# Mutating a minibinder against a carboxymuconolactone decarboxylase-like protein

The target is a bacterial carboxymuconolactone decarboxylase-like domain-containing protein.

Target sequence: MDQKLHDQGLANRKEVLGAEYVERSLSQADDFNQELQEVLNEYCWGKIWSGNGLDRKQRSILNLGMLAALGRSHEFKLHFRGALNNGVSIEELKDVLLQITGYCGFPAGVESFRLAREVLNEVNGE

Starting binder sequence: GPSAEELEAMTQEELIALMMSKQPKEQPTNFVLQDKSGNPTLVVRVKASGEVEQELTPEQKENFMEIMRKKLARQ

Backbone model:
């Protein structure tokens, strides 16, 4: 394990997804999934998210499209919140959802709009 | 904690300061403004410094302050 890359990845992960959420996820790790968490922090969050070709806002937008196409509702909501953390505006998010609708199909688009509304409602703690 | 009357009298800066004293954050905090129908209109981001990233109209400022008052009253 590259400890420096792992530690940078953990920092990136917390900044994108929220420190409280990430800390809770890591506290629930056990011997069965500990190695997965290390790989996520080192390679996904460290190597990939530290890349120079896309910034965090662009990466969050890209992830929303991929997760909607895969039908990964939990991860879509997680990264929708991440997009807000990375400064994606309401106008930009609506265009992302419409792009998903056009390229992934209307059922995926409608679902993506529903999930987005859930996250936006949750942000204020309602 | 402050009463509803005390929260109502606070300025935007005072509300932000109170929120940050109760839950210090290292990253921006998001607030979602809504119209009367509940539709999202703007994401207001408050930096860890307390700086509001957006320039708000008077109507948006009042909406933002009301959201903060509600969050603070729930604590």
């Amino acid at each position: 394990m590259d400890q420096k890359l792992h530690d940078q990845g953990l920092a990136n992960r917390k900044e994108v997804l929220g420190a409280e959420y990430v800390e809770r996820s890591l506290s629930q790790a056990d011997d069965f999934n500990q190695e997965l968490q290390e790989v996520l922090n080192e390679y996904c969050w460290g190597k990939i998210w530290s890349g120079n070709g896309l910034d965090r806002k662009q990466r969050s937008i890209l992830n929303l499209g991929m997760l909607a196409a895969l039908g990964r509702s939990h991860e879509f909501k997680l990264h929708f919140r991440g997009a807000l953390n990375n400064g994606v505006s309401i106008e930009e998010l609506k265009d992302v959802l419409l792009q998903i609708t056009g390229y992934c199909g209307f059922p995926a688009g409608v679902e993506s709009f529903r999930l987005a509304r859930e996250v936006l409602n949750e942000v204020n703690g309602e | 904690g402050p009463s509803a009357e005390e929260l109502e009298a606070m300025t935007q800066e005072e509300l932000i300061a109170l929120m940050m004293s109760k839950q210090p954050k290292e990253q921006p905090t998001n607030f979602v403004l809504q119209d009367k129908s509940g539709n999202p209109t703007l994401v207001v981001r408050v930096k860890a410094s307390g700086e509001v990233e957006q320039e708000l109209t008077p109507e948006q400022k009042e909406n933002f302050m009301e959201i903060m008052r509600k969050k603070l009253a729930r604590q």

All structures and outcomes here are computed rather than measured, so they are plausible but untested predictions.

## Round 1

What follows from mutating N to F at position 30 and F to S at position 31, in the binder's first strand?

The variant ranks far worse than the starting design, which remains the incumbent. Binder N30 originally rests against target L84 and hydrogen-bonds to target N85, while binder F31 only grazes target V123 and N124. The variant cannot be placed reliably on the target. Phenylalanine cannot supply the amide's hydrogen bond, but removing the ring at position 31 might also unsettle the fold.

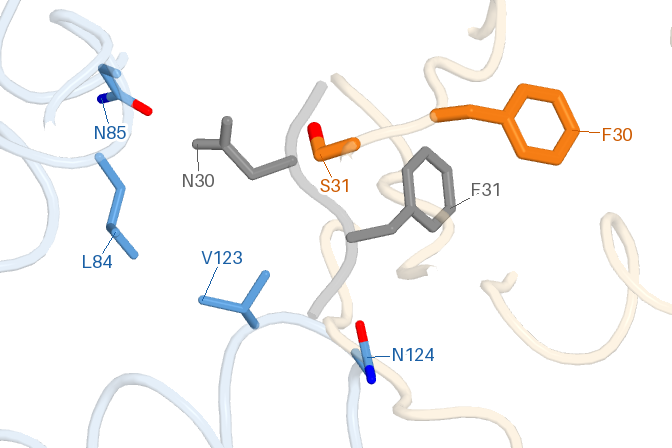
N to F at position 30 and F to S at position 31 are overlaid on the earlier pose, with old side chains gray, new ones orange, and target L84, N85, V123 and N124 blue. These views use one predicted model apiece and draw its polar contacts as dashes; the text follows the consensus of the predictions, so the two can differ.

## Round 2

How does the binder fare with N to W at loop position 39 and R to K at position 74, in its third helix?

It ranks worse. Tryptophan makes fuller contact with target R117 than asparagine does, and the hydrogen bond from binder position 74 moves from the backbone of target N124 to that of G125. Neither change is obviously harmful, so the contacts leave the decline unexplained.

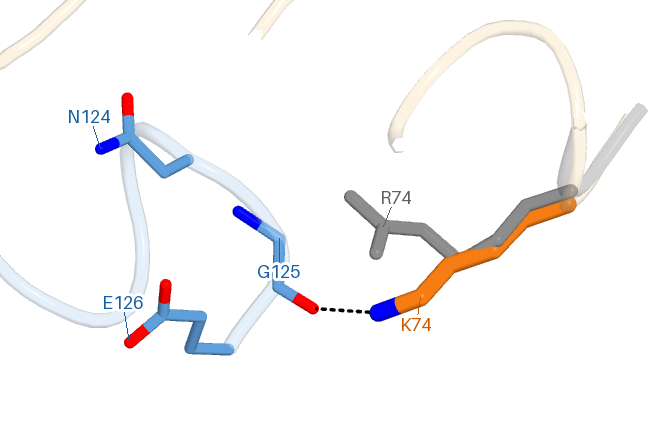
R to K at position 74 appears beside target N124, G125 and E126.

## Round 3

What happens when the first strand takes N to L at position 30 and V to Q at position 32?

The predicted effect is strongly negative, and no dependable binding arrangement emerges. In the incumbent, binder V32 nestles against target L120 and V123 while its backbone hydrogen-bonds to target N124. Glutamine brings a polar group to that greasy patch, and leucine at position 30 lacks the amide that bonds to target N85. Either mismatch could be responsible.

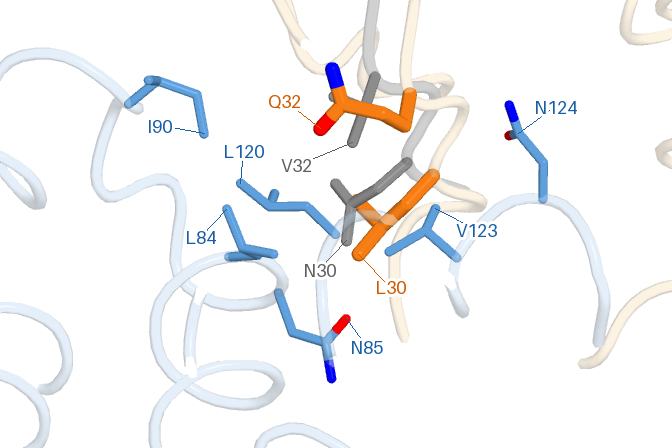
V to Q at position 32 and N to L at position 30 are shown with target L84, N85, I90, L120, V123 and N124.

## Round 4

Where does the design rank with N to D at positions 30 and 39, plus K to L at position 71 in the third helix?

It ranks far worse, and its placement becomes uncertain. In the incumbent, binder N39 merely brushes target R117, as binder K71 does target V123 and N124. Aspartate at position 30 keeps asparagine's shape but adds charge beside target L84 and cannot donate a hydrogen bond to target N85. That may matter, although all three mutations make the binder more negative.

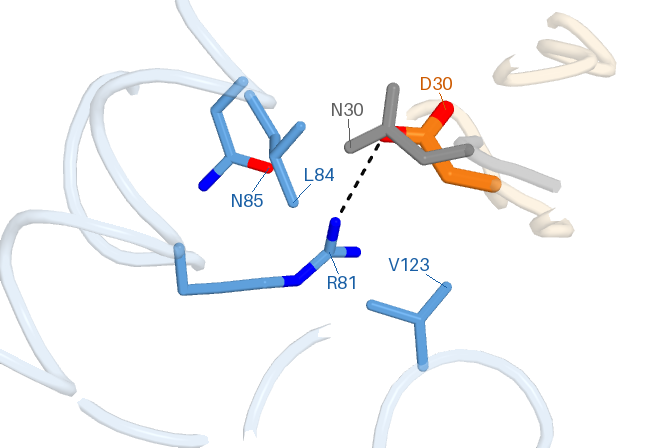
N to D at position 30 is drawn with target R81, L84, N85 and V123.

## Round 5

What do T to D at position 41 and R to Y at position 45, both in the second strand, do to the design?

Their predicted effect is large and negative. Beforehand, binder T41 lies at the edge of target I90, and binder R45 lies against target G87. A carboxylate may be unwelcome near isoleucine, and a rigid ring may fit the glycine-bearing loop less well than flexible arginine. The modelled complex is too uncertain to check either idea.

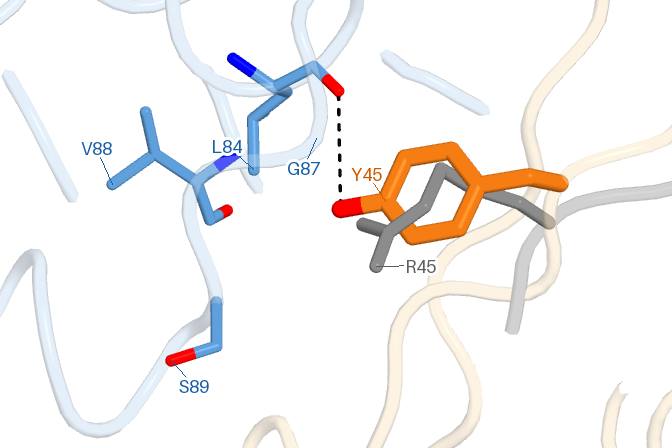
R to Y at position 45 appears with target L84, G87, V88 and S89.

## Round 6

How does Q to H at loop position 27, combined with R to L at position 45, compare with the incumbent?

The pair ranks far worse, with no trustworthy docking. The original binder Q27 leans on target E15, a contact that a less flexible histidine might not reproduce. Leucine, like tyrosine before it, removes arginine's charge and flexible reach near target G87. Suspicion therefore falls on position 45, though neither round changes it alone.

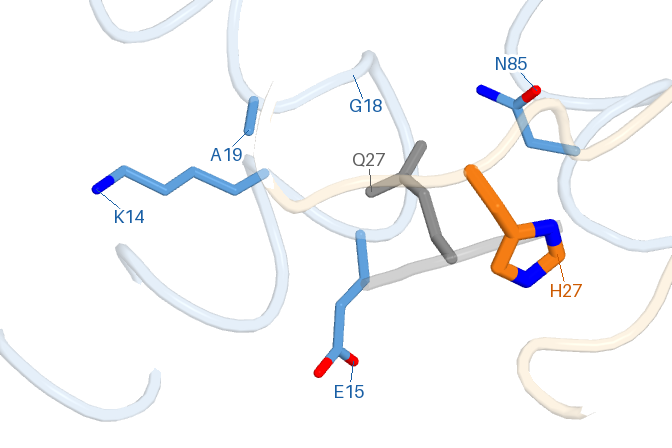
Q to H at position 27 is superimposed on the earlier pose, near target K14, E15, G18, A19 and N85.

## Round 7

What is the result of N to Y at position 30 together with T to K at position 41?

The design ranks far worse and has no well-defined position on the target. Tyrosine can form hydrogen bonds, but it may be too bulky for asparagine's place beside target L84 and N85. Lysine also puts a charge where threonine skims the hydrophobic target I90, so the cause stays ambiguous.

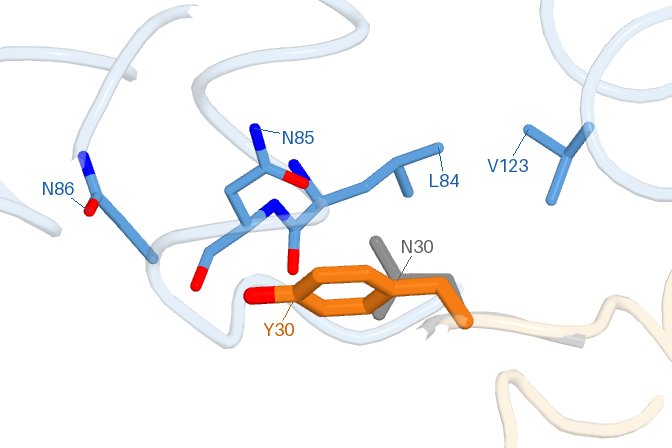
N to Y at position 30 is laid onto the earlier pose, with target L84, N85, N86 and V123.

## Round 8

What comes of P to I at position 28, in the first strand, and L to M at position 42, in the second?

This variant ranks far better and becomes the incumbent, carrying both mutations forward. Binder I28 gains a glancing contact with target N85, where proline has no consistent partner, and binder M42 touches target I90 as lightly as leucine does.

The larger changes lie in the nearby binder loop. There K25 forms a salt bridge with target E23, while binder E26 settles against target G18 and hydrogen-bonds to the backbone of target A19. Removing proline's backbone constraint may let this loop reach the target, but methionine's share cannot be separated out.

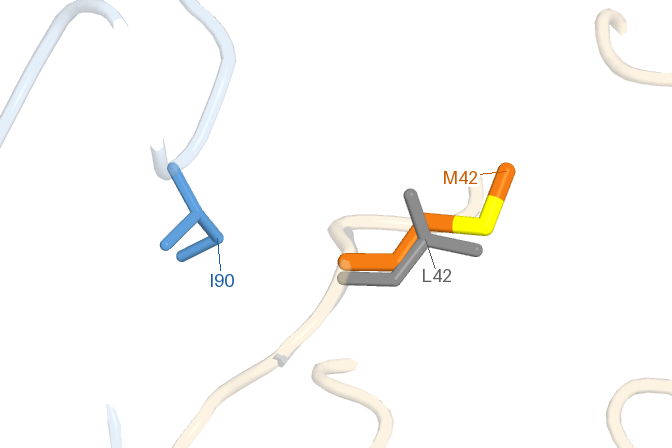
L to M at position 42 is shown next to target I90.

## Round 9

How does the new incumbent respond to K to D at loop position 25 and I to V at position 67, in the third helix?

The ranking is essentially unchanged, and neither mutation is kept. Aspartate replaces the salt bridge to target E23 with two neighbouring negative charges, and the smaller valine retains only faint contact with target N124. Meanwhile, binder R45 gains hydrogen bonds to the backbone of target L84 and N85. These may offset the losses, or the salt bridge may simply contribute little.

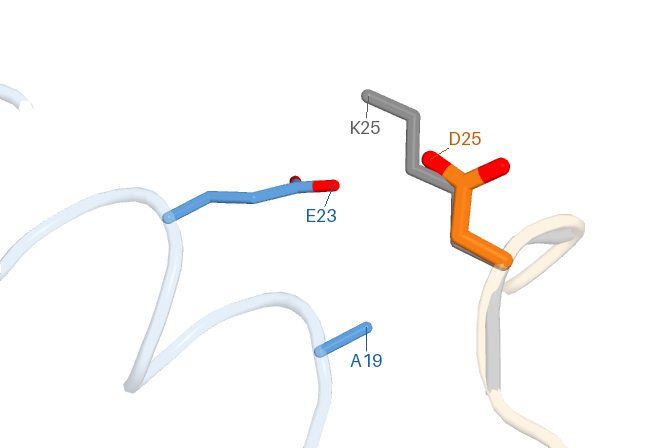
K to D at position 25 appears with target A19 and E23.

## Round 10

What if the binder takes V to H at position 32 and R to Q at position 74?

The predicted effect is sharply negative, leaving no credible bound arrangement. Histidine is larger and more polar than valine, probably a poor match for target L120 and V123. The incumbent's R74 lies along target G125 and hydrogen-bonds to the backbone of target N124 and G125. A shorter, neutral glutamine may hold that end of the target chain less well.

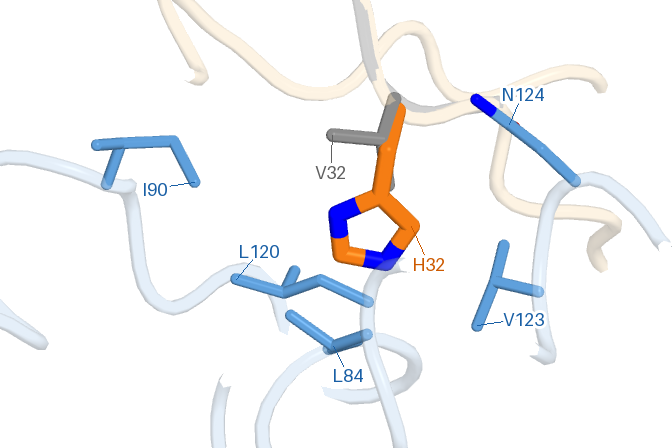
V to H at position 32 is overlaid on the earlier pose, among target L84, I90, L120, V123 and N124.

## Round 11

How do N to D at position 30, T to M at position 41 and R to H at position 74 perform together?

They rank far worse, and the binder's location is unresolved. Methionine seems chemically compatible with target I90. Likelier culprits are aspartate, which again removes the amide facing target N85, and histidine, which may be too short to reach the backbone of target N124 and G125.

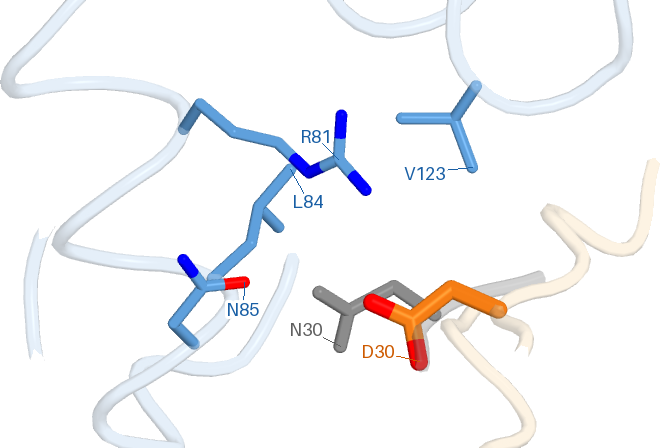
Target R81, L84, N85 and V123 surround the mutation of N to D at position 30.

## Round 12

What is the effect of two loop mutations, E to W at position 26 and P to E at position 40?

The variant ranks far worse. Tryptophan still meets target A19 and removes a like-charge pairing with target E20, but gives up contact with target G18 and the hydrogen bonds to the backbone of target A19 and E20. Glutamate at position 40 trades proline's nonpolar contact with target L120 for a salt bridge to target R117.

Elsewhere, binder K25 loses its bridge to target E23, and binder K71 its hydrogen bond to the backbone of target V123. The new charge pair apparently cannot repay such widespread losses.

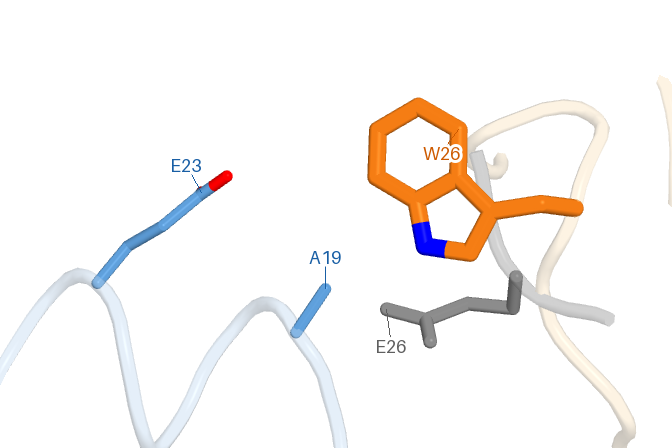
E to W at position 26 is shown near target A19 and E23, with the old binder laid onto the new pose.

## Round 13

Where do I to L at position 28, N to L at position 30 and I to R at position 67 leave the design?

It ranks far worse, with no reliable fit to the target. The swap at position 28 is conservative and concerns only a marginal contact with target N85. Leucine at position 30, however, cannot keep the side-chain hydrogen bond to that residue, and arginine brings length and charge where isoleucine rests on target N124. Loss of binder N30 is a recurring suspect, though never an isolated one.

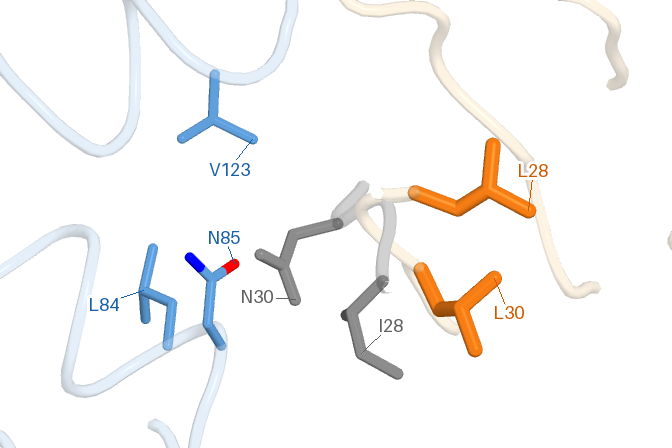
N to L at position 30 and I to L at position 28 are superimposed on the earlier pose, beside target L84, N85 and V123.

## Round 14

What happens with Q to K at position 34, in the first strand, and I to T at position 67?

The predicted effect is positive, and both mutations pass into the incumbent. Glutamine only skirts target N124 and E126, whereas lysine hydrogen-bonds to target N121 and forms a salt bridge with target E126. Threonine loosens the contact with target N124. Binder R45 also gains a hydrogen bond to the backbone of target L84, while binder R74 loses its bond to target G125. A long, positive side chain reaching the target's acidic end is the most plausible source of the gain, though lysine is not tested alone.

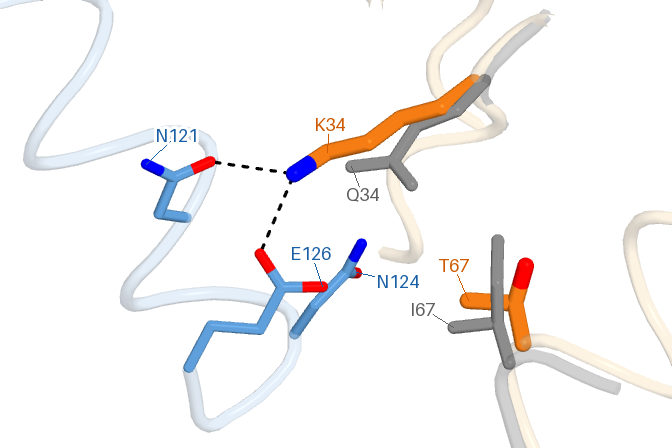
Q to K at position 34 and I to T at position 67 are drawn with target N121, N124 and E126.

## Round 15

How does the ranking respond to Q to E at position 12 and M to R at position 20, in the second helix, plus Q to E at loop position 23?

The variant ranks better and takes over as incumbent with all three mutations. None of these binder positions makes a lasting contact with the target before or after, so the interface does not explain the gain. An effect on the binder's own fold or surface charge is possible.

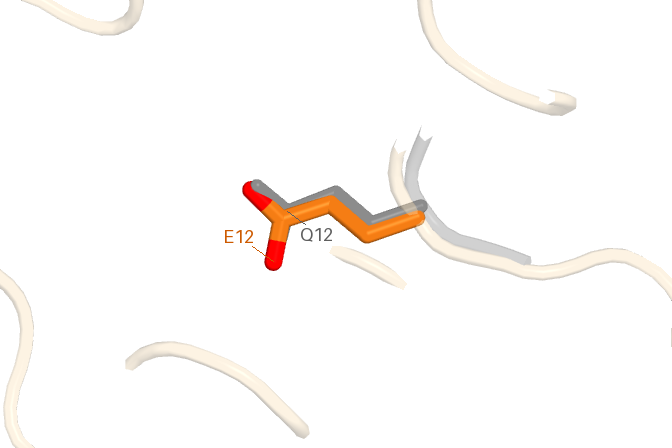
Q to E at position 12 is shown, with no target residue near enough to draw.

## Round 16

What do K to M at position 25 and P to W at position 40 bring to the binder's loops?

They have a strongly negative predicted effect. Methionine stays against target E23 but cannot form the salt bridge. Tryptophan contacts target R117 as well as L120, yet binder K34 loses its hydrogen bond to target N121. Because round 9 tolerates losing the same salt bridge, replacing proline looks the likelier cause. Its ring may maintain a loop shape that neither tryptophan nor glutamate preserves.

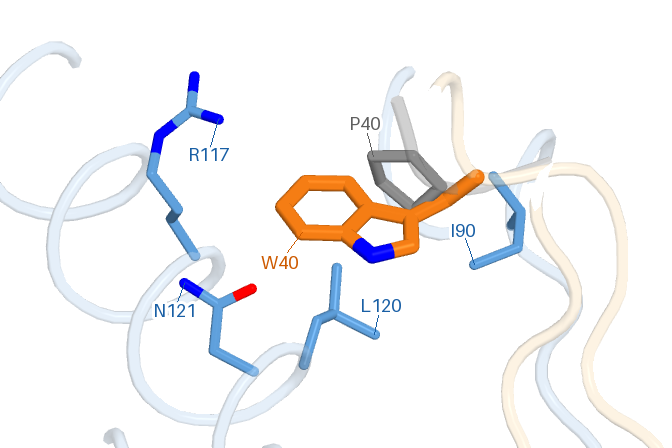
P to W at position 40 appears among target I90, R117, L120 and N121.

## Round 17

What results from V to F at position 32, V to D at position 43 and R to Q at position 45, across both strands?

The design ranks far worse and yields no convincing complex. Phenylalanine is hydrophobic but may crowd valine's site on target L120 and V123. Aspartate puts charge where binder V43 meets target I90. Glutamine may fall short of the backbone of target L84 and N85, to which the incumbent's R45 hydrogen-bonds. Any of these could account for the drop.

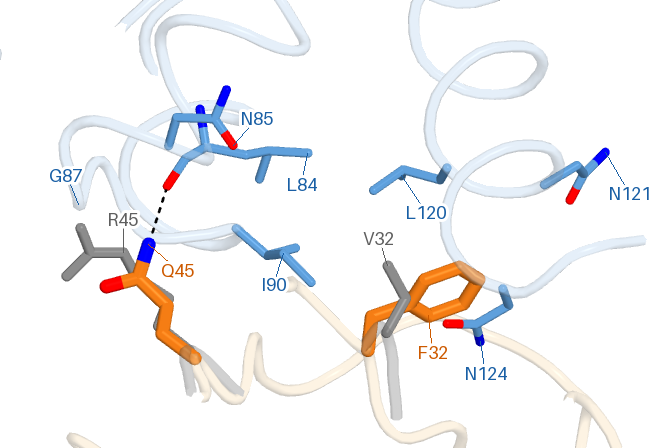
V to F at position 32 and R to Q at position 45 are shown with target L84, N85, G87, I90, L120, N121 and N124.

## Round 18

How does the design fare with I to E at position 28, F to Y at position 31 and K to M at position 34, all in the first strand?

It ranks far worse. Binder positions 28 and 31 keep their slight contacts, the former with target N85 and the latter with target V123 and N124. Methionine, lacking lysine's charged tip, loses the hydrogen bond to target N121 and the bridge to target E126. The backbone of binder G38 gains a hydrogen bond to target R117, but binder K25 parts from target E23, and binder E26 from target G18. The damage may therefore come both from position 34 and from a disturbed loop near position 28.

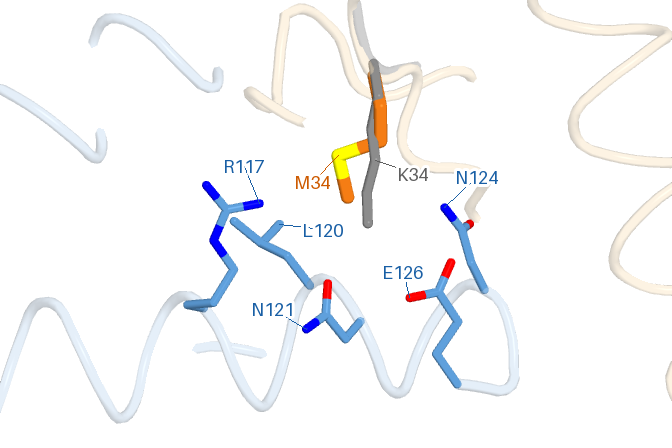
K to M at position 34 is drawn with target R117, L120, N121, N124 and E126.

## What the predictions favor

The best design overall comes from round 15 and ranks far better than the start, with a confidently predicted interface. It combines the mutations of rounds 8, 14 and 15.

Final binder sequence: GPSAEELEAMTEEELIALMRSKEPKEQITNFVLKDKSGNPTMVVRVKASGEVEQELTPEQKENFMETMRKKLARQ

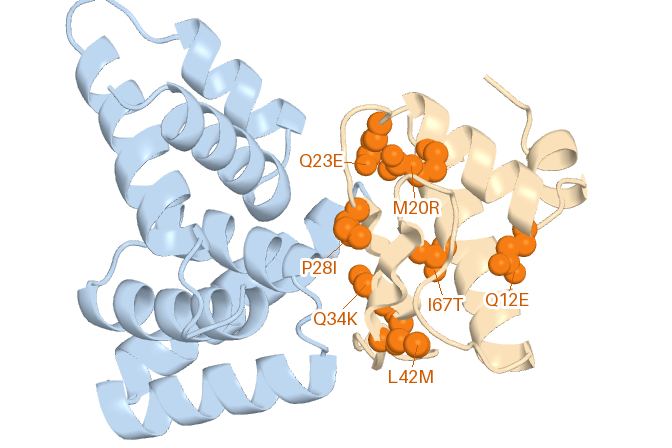
The whole final complex shows the target in pale blue and the binder in pale orange, with side chains that differ from the start as orange spheres.

Since every round changes several residues, preferences at single positions are inferences. On the binder's strands, the predictions favor a small neutral amide at position 30 for target L84 and N85. They also favor compact hydrophobic side chains at position 32, against target L120 and V123, and at position 43, against target I90. Proline at loop position 40 adds nonpolar contact with target L120.

Around this centre, long positive side chains are favored. Binder K34 reaches target N121 and E126, binder R45 the backbone of target L84 and N85, and binder K71 and R74 the target's last few residues. Binder K25 and E26 extend the interface to the target's G18 to E23 stretch once I28 and M42 are in the binder, although the salt bridge there appears dispensable.

The predictions argue against replacing binder N30, P40, R45 or R74, and against bulk or polarity at position 32 and charge near target I90. They also discourage gaining contact with target R117 at the expense of the interactions already in place.